# Mutating a nanobody against Demequina PqqD

The target was coenzyme PQQ synthesis protein D (PqqD) from Demequina, possibly one domain of it: MIPDDALVTATWDDLIERDGQALALSGNDVSLLSELATAAVLFCAEGDATVSAIAAHLEELFGAPEGADTSAAVREVLTTLQNRGVVSITG

The starting binder was a 117-residue nanobody: EVQLVESGGGLVQPGGSLRLSCVGSGRVLYYYPTGWYRQAPGQEPEFLARIRLSGTTDYADSVKGRFTISRDLAKSTVYLQMDYLKPEDTAVYYCNANRRRIGDEAWGQGTQVTVSS

In silico complex, binder last:
Amino acid sequence: MIPDDALVTATWDDLIERDGQALALSGNDVSLLSELATAAVLFCAEGDATVSAIAAHLEELFGAPEGADTSAAVREVLTTLQNRGVVSITG
Amino acid sequence: EVQLVESGGGLVQPGGSLRLSCVGSGRVLYYYPTGWYRQAPGQEPEFLARIRLSGTTDYADSVKGRFTISRDLAKSTVYLQMDYLKPEDTAVYYCNANRRRIGDEAWGQGTQVTVSS
Repeated sequence: MIPDDALVTATWDDLIERDGQALALSGNDVSLLSELATAAVLFCAEGDATVSAIAAHLEELFGAPEGADTSAAVREVLTTLQNRGVVSITG
Repeated sequence: EVQLVESGGGLVQPGGSLRLSCVGSGRVLYYYPTGWYRQAPGQEPEFLARIRLSGTTDYADSVKGRFTISRDLAKSTVYLQMDYLKPEDTAVYYCNANRRRIGDEAWGQGTQVTVSS
């Protein structure tokens, strides 16, 4: 489980964004990001951010999921992004 | 499409204060660092202040302590509070949204600030 104070660093090589969704290039991989993933990536594009800061931003932008742990949802998104080489999580 | 509309410019006496507003389209403040520049006639554009998505602010040395950038995310608005205004602050003030790593940028139309007796 990724700690709330883990740092997230954007590691994509190129990014284009249209209508709240981004395409990210990392190495040979092209990934179409969900709106939630796009907002997370943009939040840390110009500086590292903690998992908790990203979660707070996403909650403000999209609202809290009904009956769900926002931090758990954010950790799942960030893990997927790391597996695709779009972000790196340190902590 | 990012659209930015500035307001709040006008004529003010030296030593006075003025608050500029920039209303951004849609959810621009959630996706773009936003800030302020100014340009006087015959001069290069000058960076003043910027607020990042995290809320962290950056200021040019020339305006630190006199100018304050802030935002209201619910109103999609960025503000520039300008205190202790001097004749040298006379310029057109522009709102700017910029994602440097991505390489995209948008500008407002500008609002005139004139500091004069």

The site on the target combined a helical face (Ala39, Leu42, Phe43, Glu46, His57, Glu60, Leu61) with strand residues Ala10, Leu15 and Glu17 and loop residue Trp12. The binder's CDR1 and CDR2 lay against the helices, while CDR3 reached the strands and Trp12. Numbering is sequential along each chain, not by an antibody scheme.

All structures and binding changes here were computed predictions, not measurements. Each round mutated the parent, meaning the best design up to then.

## The helical face and its surroundings

Round 1 changed the binder's Arg52 to Tyr and Leu53 to Ala. Arg52 had grazed target Glu46, and Leu53 had rested on target Phe43. Modeling suggested that the binder lost much of its affinity, and no reliable pose emerged. Alanine would cover far less of the phenyl ring, though the new tyrosine could also have been responsible.

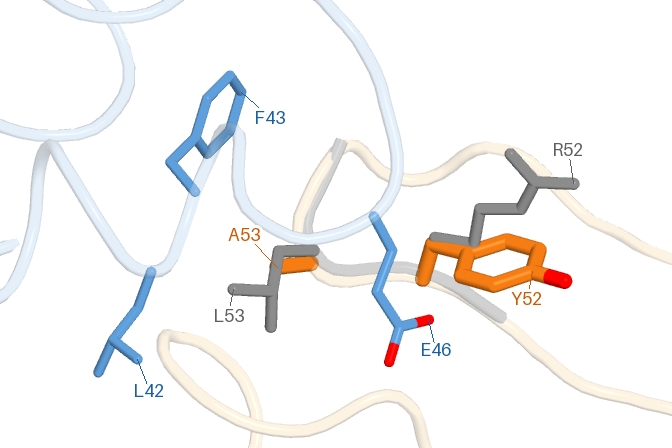
Arg52 to Tyr and Leu53 to Ala laid onto the parent's pose near target Leu42, Phe43 and Glu46, with old side chains gray, new ones orange and target residues blue. In every panel, a dashed line is a polar contact in that particular model; the discussion ignores those that don't recur across predictions.

Round 2 took CDR1's Arg27 to Tyr and Tyr30 to Leu. Both had touched target Leu61, and Tyr30 also met target His57 and Glu60. Predicted binding dropped steeply, leaving the pose uncertain. Leucine may have been a poor substitute for a broad ring on this partly polar surface, or the lost charge may have mattered.

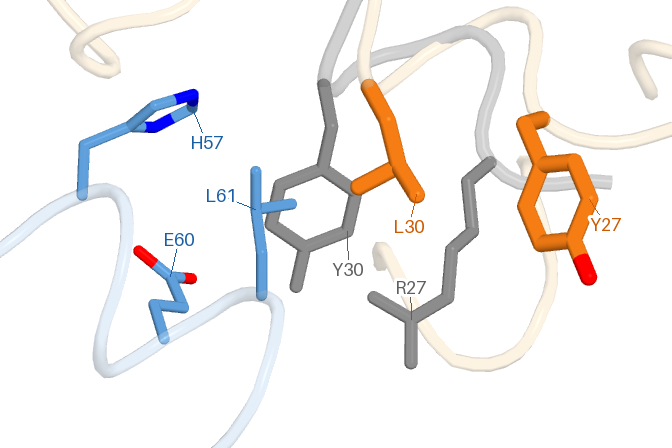
Arg27 to Tyr and Tyr30 to Leu beside target His57, Glu60 and Leu61.

Round 3 changed Arg50 to Pro and Arg101 to Tyr. Arg50 had formed a salt bridge with target Glu46, while Arg101 lay against target Ala10 and Trp12 and hydrogen-bonded to their backbone. With both applied, computed binding was greatly reduced and the binder could not be placed reliably. Two polar anchors went at once, and proline may also have distorted the binder's strand.

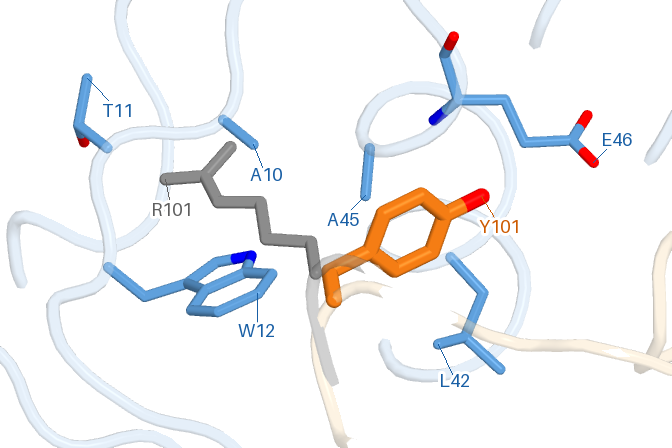
Arg101 to Tyr near target Ala10, Thr11 and Trp12.

Round 4 paired Tyr31 to Ala with Leu53 to Tyr. Tyr31 had covered target Ala39, Leu42 and Leu61, next to Leu53's contact with target Phe43. Predicted affinity worsened sharply, with no dependable pose. Alanine probably left a hydrophobic patch uncovered, and the larger residue at 53 may not have fitted.

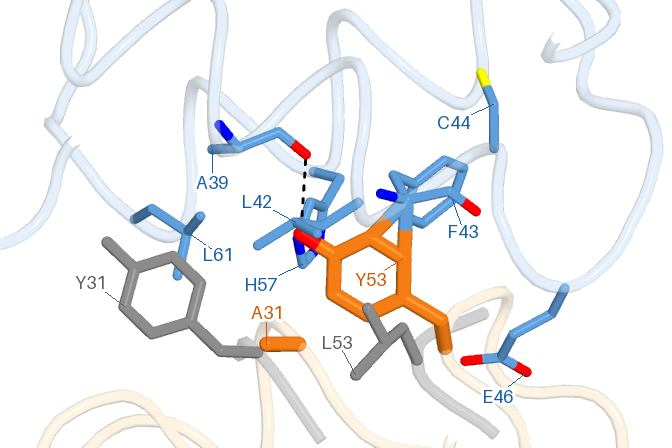
Tyr31 to Ala and Leu53 to Tyr against target Ala39, Leu42, Phe43 and Leu61.

## Around Glu17 and Trp12

Round 5 changed Arg52, at the fringe of target Glu46, to Asn, and Arg99, salt-bridged to target Glu17, to Tyr. This binder was predicted to roughly match the parent, which was kept. Asn52 settled against Glu46, and Tyr99 lay on target Leu42 and Glu46, hydrogen-bonding to their backbone. CDR1 shifted too, with Arg27 pairing with target Glu35 and Tyr30 moving toward target Phe62. The new contacts plausibly offset the lost salt bridge.

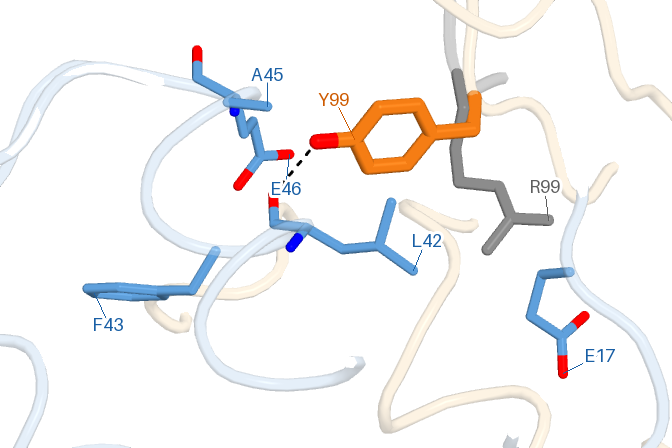
Arg99 to Tyr among target Glu17, Leu42 and Glu46.

Round 6 took Ser54, which had touched target Phe43, to Leu, and Arg99, the partner of target Glu17, to Ala. The model suggested a large loss of affinity and offered no trustworthy pose. Unlike tyrosine, alanine could offer little in exchange for the salt bridge, and leucine may have crowded position 54.

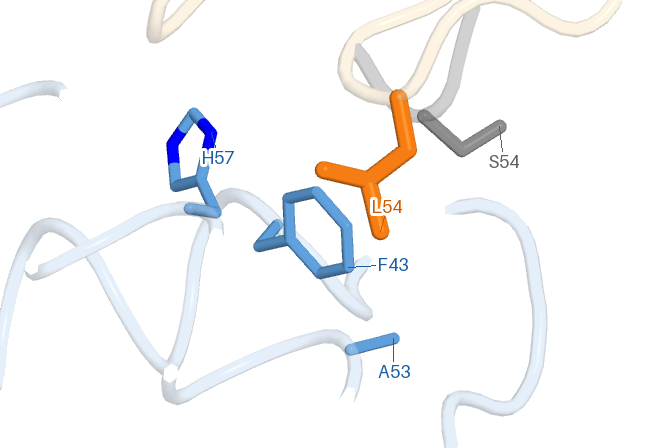
Ser54 to Leu laid onto the parent's pose near target Phe43, Ala53 and His57.

Round 7 changed only Arg101 to Ala, removing the side chain that had met target Ala10 and Trp12. Predicted binding fell drastically and the pose became uncertain. Here the loss belonged to one position. Arginine's long stem and terminal hydrogen-bond donors likely suited a spot offering both a tryptophan ring and exposed backbone carbonyls.

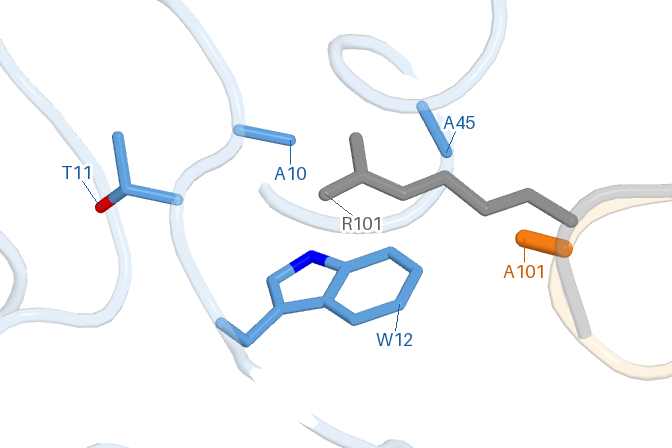
Arg101 to Ala beside target Ala10, Thr11 and Trp12.

Round 8 combined Tyr30 to His with Arg101 to Met. Tyr30 had contacted target His57, Glu60 and Leu61, and Arg101 target Ala10 and Trp12. With these mutations, modeled binding was much weaker, with no convincing placement. Methionine keeps a long stem but cannot donate hydrogen bonds, so length alone seemed insufficient, although His30 may have contributed.

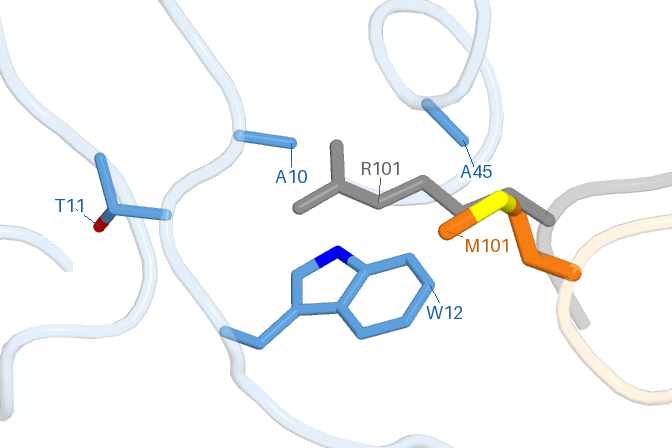
Arg101 to Met laid onto the parent's pose near target Ala10, Thr11 and Trp12.

Round 9 changed Arg27 to Trp and Ile102 to Phe. Arg27 had leaned on target Leu61, and Ile102 on target Trp12 and Leu15. Computed affinity worsened greatly, and no pose was well supported. A rigid ring may have been too bulky at 102, but this pair also removed Arg27, as round 2 had.

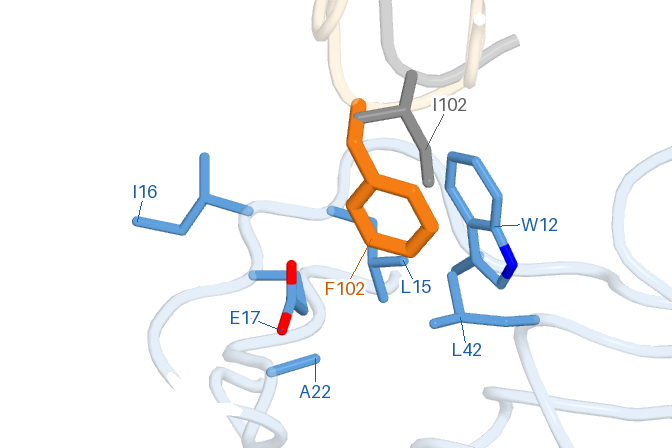
Ile102 to Phe laid onto the parent's pose among target Trp12, Leu15 and Leu42.

## CDR1 along the helices

Round 10 took Tyr30 to Arg and Tyr31 to Phe. Tyr30 had spanned target His57, Glu60 and Leu61, and Tyr31 target Ala39, Leu42 and Leu61. The variant was predicted to fall far short of the parent. Arg30 held only Leu61 and formed no salt bridge with Glu60, while Phe31 kept Ala39 and Leu42 but lost Leu61. Thinner coverage of the helices was the likely cause.

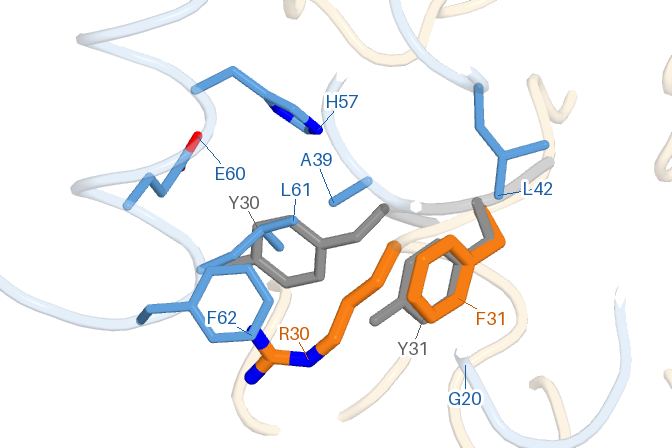
Tyr30 to Arg and Tyr31 to Phe near target Ala39, Leu42, His57, Glu60 and Leu61.

Round 11 mutated the same tyrosines flanking target Leu61, this time Tyr30 to Arg and Tyr31 to Ile. Modeling indicated a heavy loss of affinity, now without a credible pose. Since Phe31 had retained one alongside the same Arg30, a ring at 31 may have seated the loop better than a branched chain.

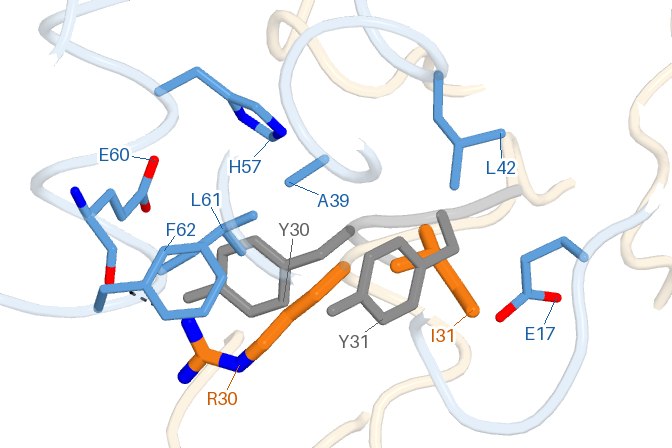
Tyr30 to Arg and Tyr31 to Ile near target Ala39, Leu42, Leu61 and Phe62.

Round 12 changed Pro33, which had only brushed target Glu46, to Gly. Predicted binding dropped, even though the Gly33 backbone gained a hydrogen bond to Glu46. Proline restricts the backbone and glycine frees it, so a looser CDR1 may have cost more than the bond repaid.

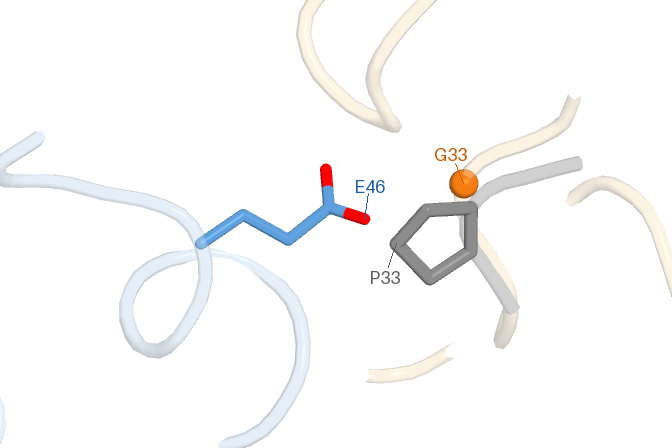
Pro33 to Gly beside target Glu46.

## The Leu15 patch and neighboring contacts

Round 13 changed Tyr32 to Trp and Ile102 to Leu. Tyr32 had been in marginal contact with target Glu17, and Ile102 had sat on target Trp12 and Leu15. With both applied, predicted binding was enhanced, and this became the parent. Trp32 stayed peripheral, while Leu102 kept Trp12 and Leu15 and also reached target Leu42. Leucine branches farther from the backbone and may have filled this hydrophobic patch better, though either mutation could have helped.

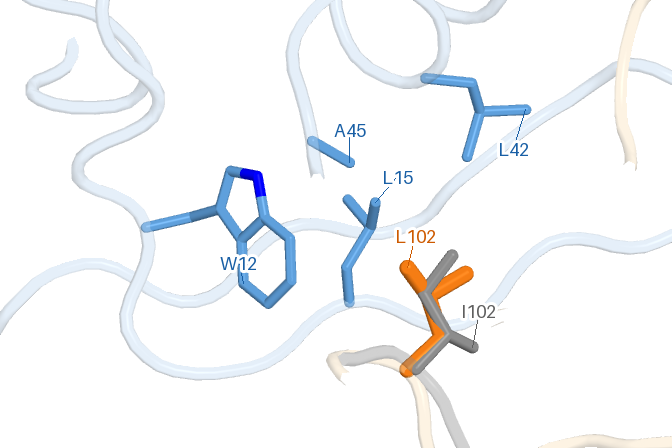
Ile102 to Leu among target Trp12, Leu15 and Leu42.

Round 14 took the new Trp32, still just skimming target Glu17, to Asn. Modeled affinity worsened. Asn32 made no lasting target contact, Arg27 and Tyr31 turned toward target Glu35, and Tyr30 left target His57 and Glu60. A large aromatic at 32 may have supported the loop's shape, although this did not show that tryptophan beat tyrosine.

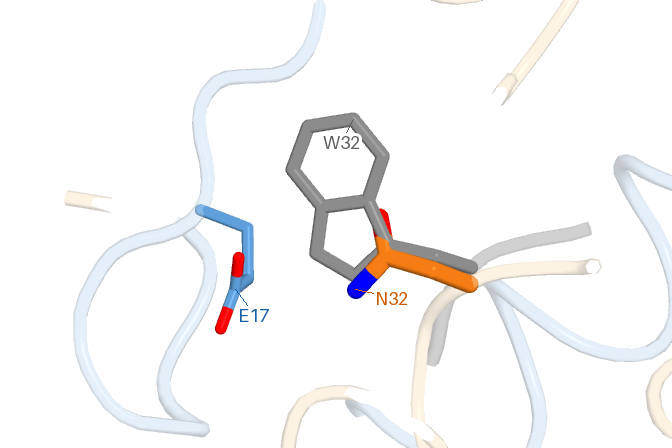
Trp32 to Asn near target Glu17.

Round 15 changed Tyr31 to Arg and Leu53 to Thr. In this parent, Tyr31 had touched target Gly20, Ala39, Leu42 and Leu61, and Leu53 target Leu42 and Phe43. The variant was predicted to bind far more weakly than the parent and could not be positioned with confidence. Both replacements brought polar groups to a largely nonpolar surface, probably a poor match.

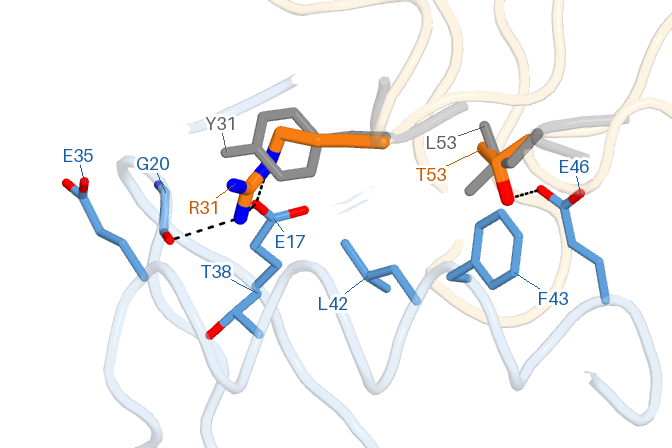
Tyr31 to Arg and Leu53 to Thr near target Gly20, Leu42 and Phe43.

Round 16 changed Arg100, whose backbone had hydrogen-bonded to target Glu46, to Lys. Modeling suggested that the binder gained affinity, and the mutation was carried forward. Lys100 had no persistent target contact, but Pro33 closed onto Glu46. Tyr30 traded target His57 and Glu60 for target Phe62 and a hydrogen bond to the target's Leu61 backbone. Similar Tyr30 shifts had brought no gain in rounds 5 and 14, so the contacts did not clearly explain this result.

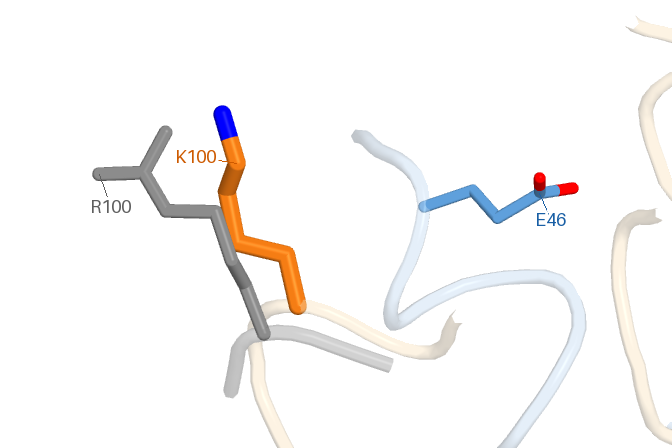
Arg100 to Lys near target Glu46.

Round 17 took Tyr30 to Gly and Leu102 back to Ile. Tyr30 had engaged target Leu61 and Phe62, and Leu102 target Trp12, Leu15 and Leu42. Computed binding dropped. Ile102 kept only Leu15, while the Gly30 backbone bonded to target His57 and Arg27 moved onto Leu61 and Phe62. The binder's Glu1 also formed a backbone hydrogen bond with target Asp19. These additions apparently did not make up for lost packing at 30, 102 or both.

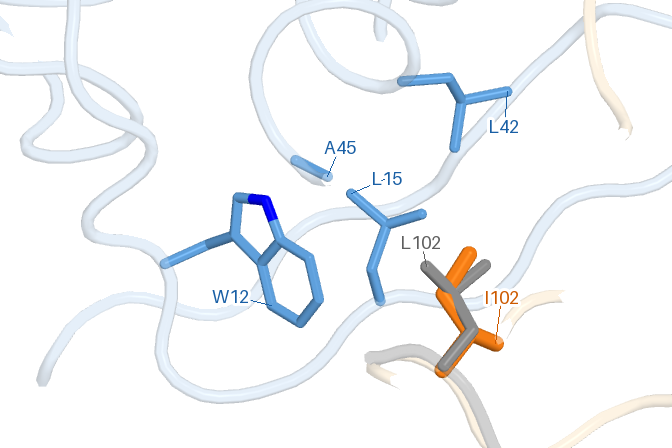
Leu102 to Ile among target Trp12, Leu15 and Leu42.

## CDR2 at Phe43 and CDR3 at Trp12

Round 18 changed Thr34, which had no stable target contact, to Ile, and Ser54, which had rested on target Phe43, to Gly. With the pair applied, predicted binding was enhanced, giving a new parent. Ile34 stayed off the target, the Gly54 backbone hydrogen-bonded to target His57, and framework Leu73 met target Leu61. Glycine may have let CDR2 approach more closely and isoleucine may have steadied the binder's strand, but neither was tested alone.

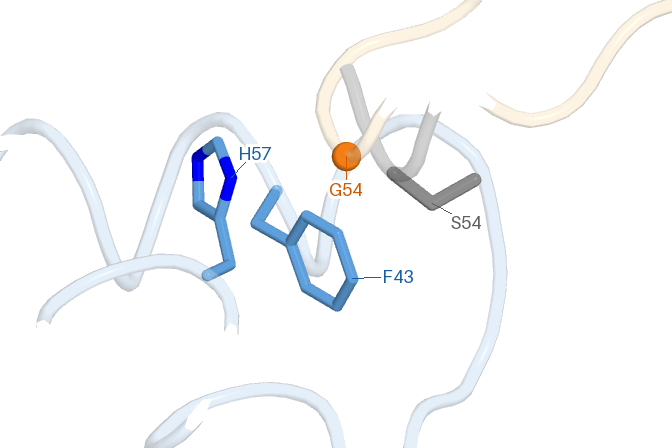
Ser54 to Gly beside target Phe43 and His57.

Round 19 changed Leu53 to Ser and Arg101 to Tyr. Leu53 had lain against target Leu42, Phe43 and Glu46, with a backbone hydrogen bond to Glu46. Arg101 had touched target Ala10 and Trp12 and bonded to the Ala10 backbone. Predicted affinity worsened severely, with no reliable pose, and the parent stood. Serine likely gave up hydrophobic cover, and tyrosine could not mimic arginine's charged tip.

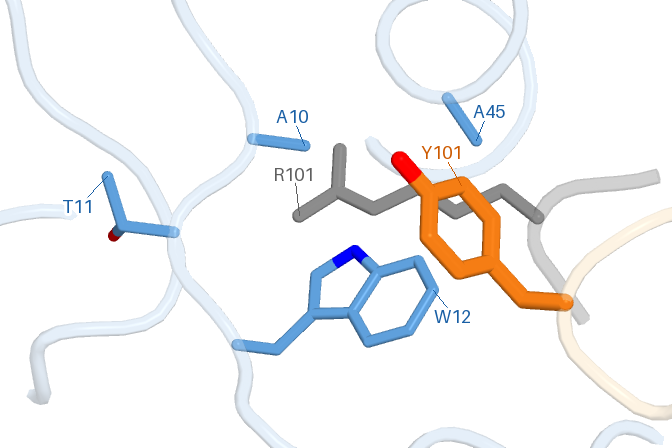
Arg101 to Tyr laid onto the parent's pose near target Ala10, Thr11 and Trp12.

## The interface as a whole

The best design came from round 18 and carried Tyr32 to Trp, Thr34 to Ile, Ser54 to Gly, Arg100 to Lys and Ile102 to Leu. It was predicted to bind far better than the start, with a confidently modeled interface.

Its sequence was: EVQLVESGGGLVQPGGSLRLSCVGSGRVLYYWPIGWYRQAPGQEPEFLARIRLGGTTDYADSVKGRFTISRDLAKSTVYLQMDYLKPEDTAVYYCNANRKRLGDEAWGQGTQVTVSS

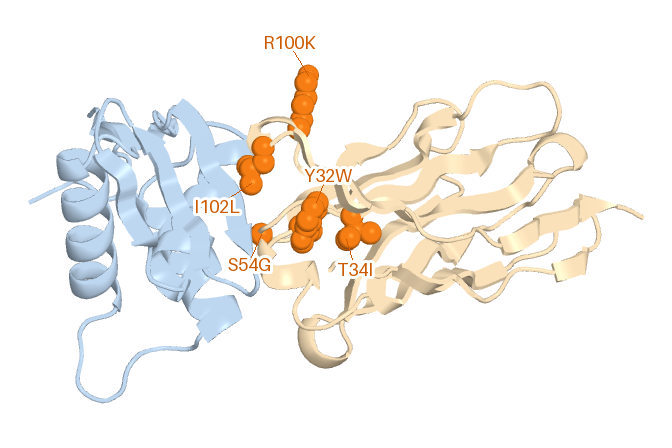
The final complex, with the target pale blue, the binder pale orange and side chains that differ from the start as orange spheres.

The predictions favored hydrophobic cover across the target's helices: binder Tyr30 on Leu61 and Phe62, Tyr31 on Leu42 with a hydrogen bond to Glu35, and Leu53 on Leu42 and Phe43. Binder Leu102 bridged target Trp12, Leu15 and Leu42. Support for these choices came from paired mutations, so their individual shares remained uncertain.

The clearest requirement was binder Arg101 against target Ala10 and Trp12. Around the hydrophobic center, binder Arg27, Arg71 and Arg99 paired with target Glu35, Glu60 and Glu17 respectively, although tyrosine was tolerated at 99 alongside Asn52. The predictions also favored a large aromatic at binder position 32, proline at 33, lysine at 100, and Gly54 together with Ile34.

They argued against replacing Arg101, loosening CDR1 with glycine, or swapping out the binder's Tyr30, Tyr31 and Leu53. Extra bulk at 54 or 102 also looked risky, though it was only tried alongside other mutations.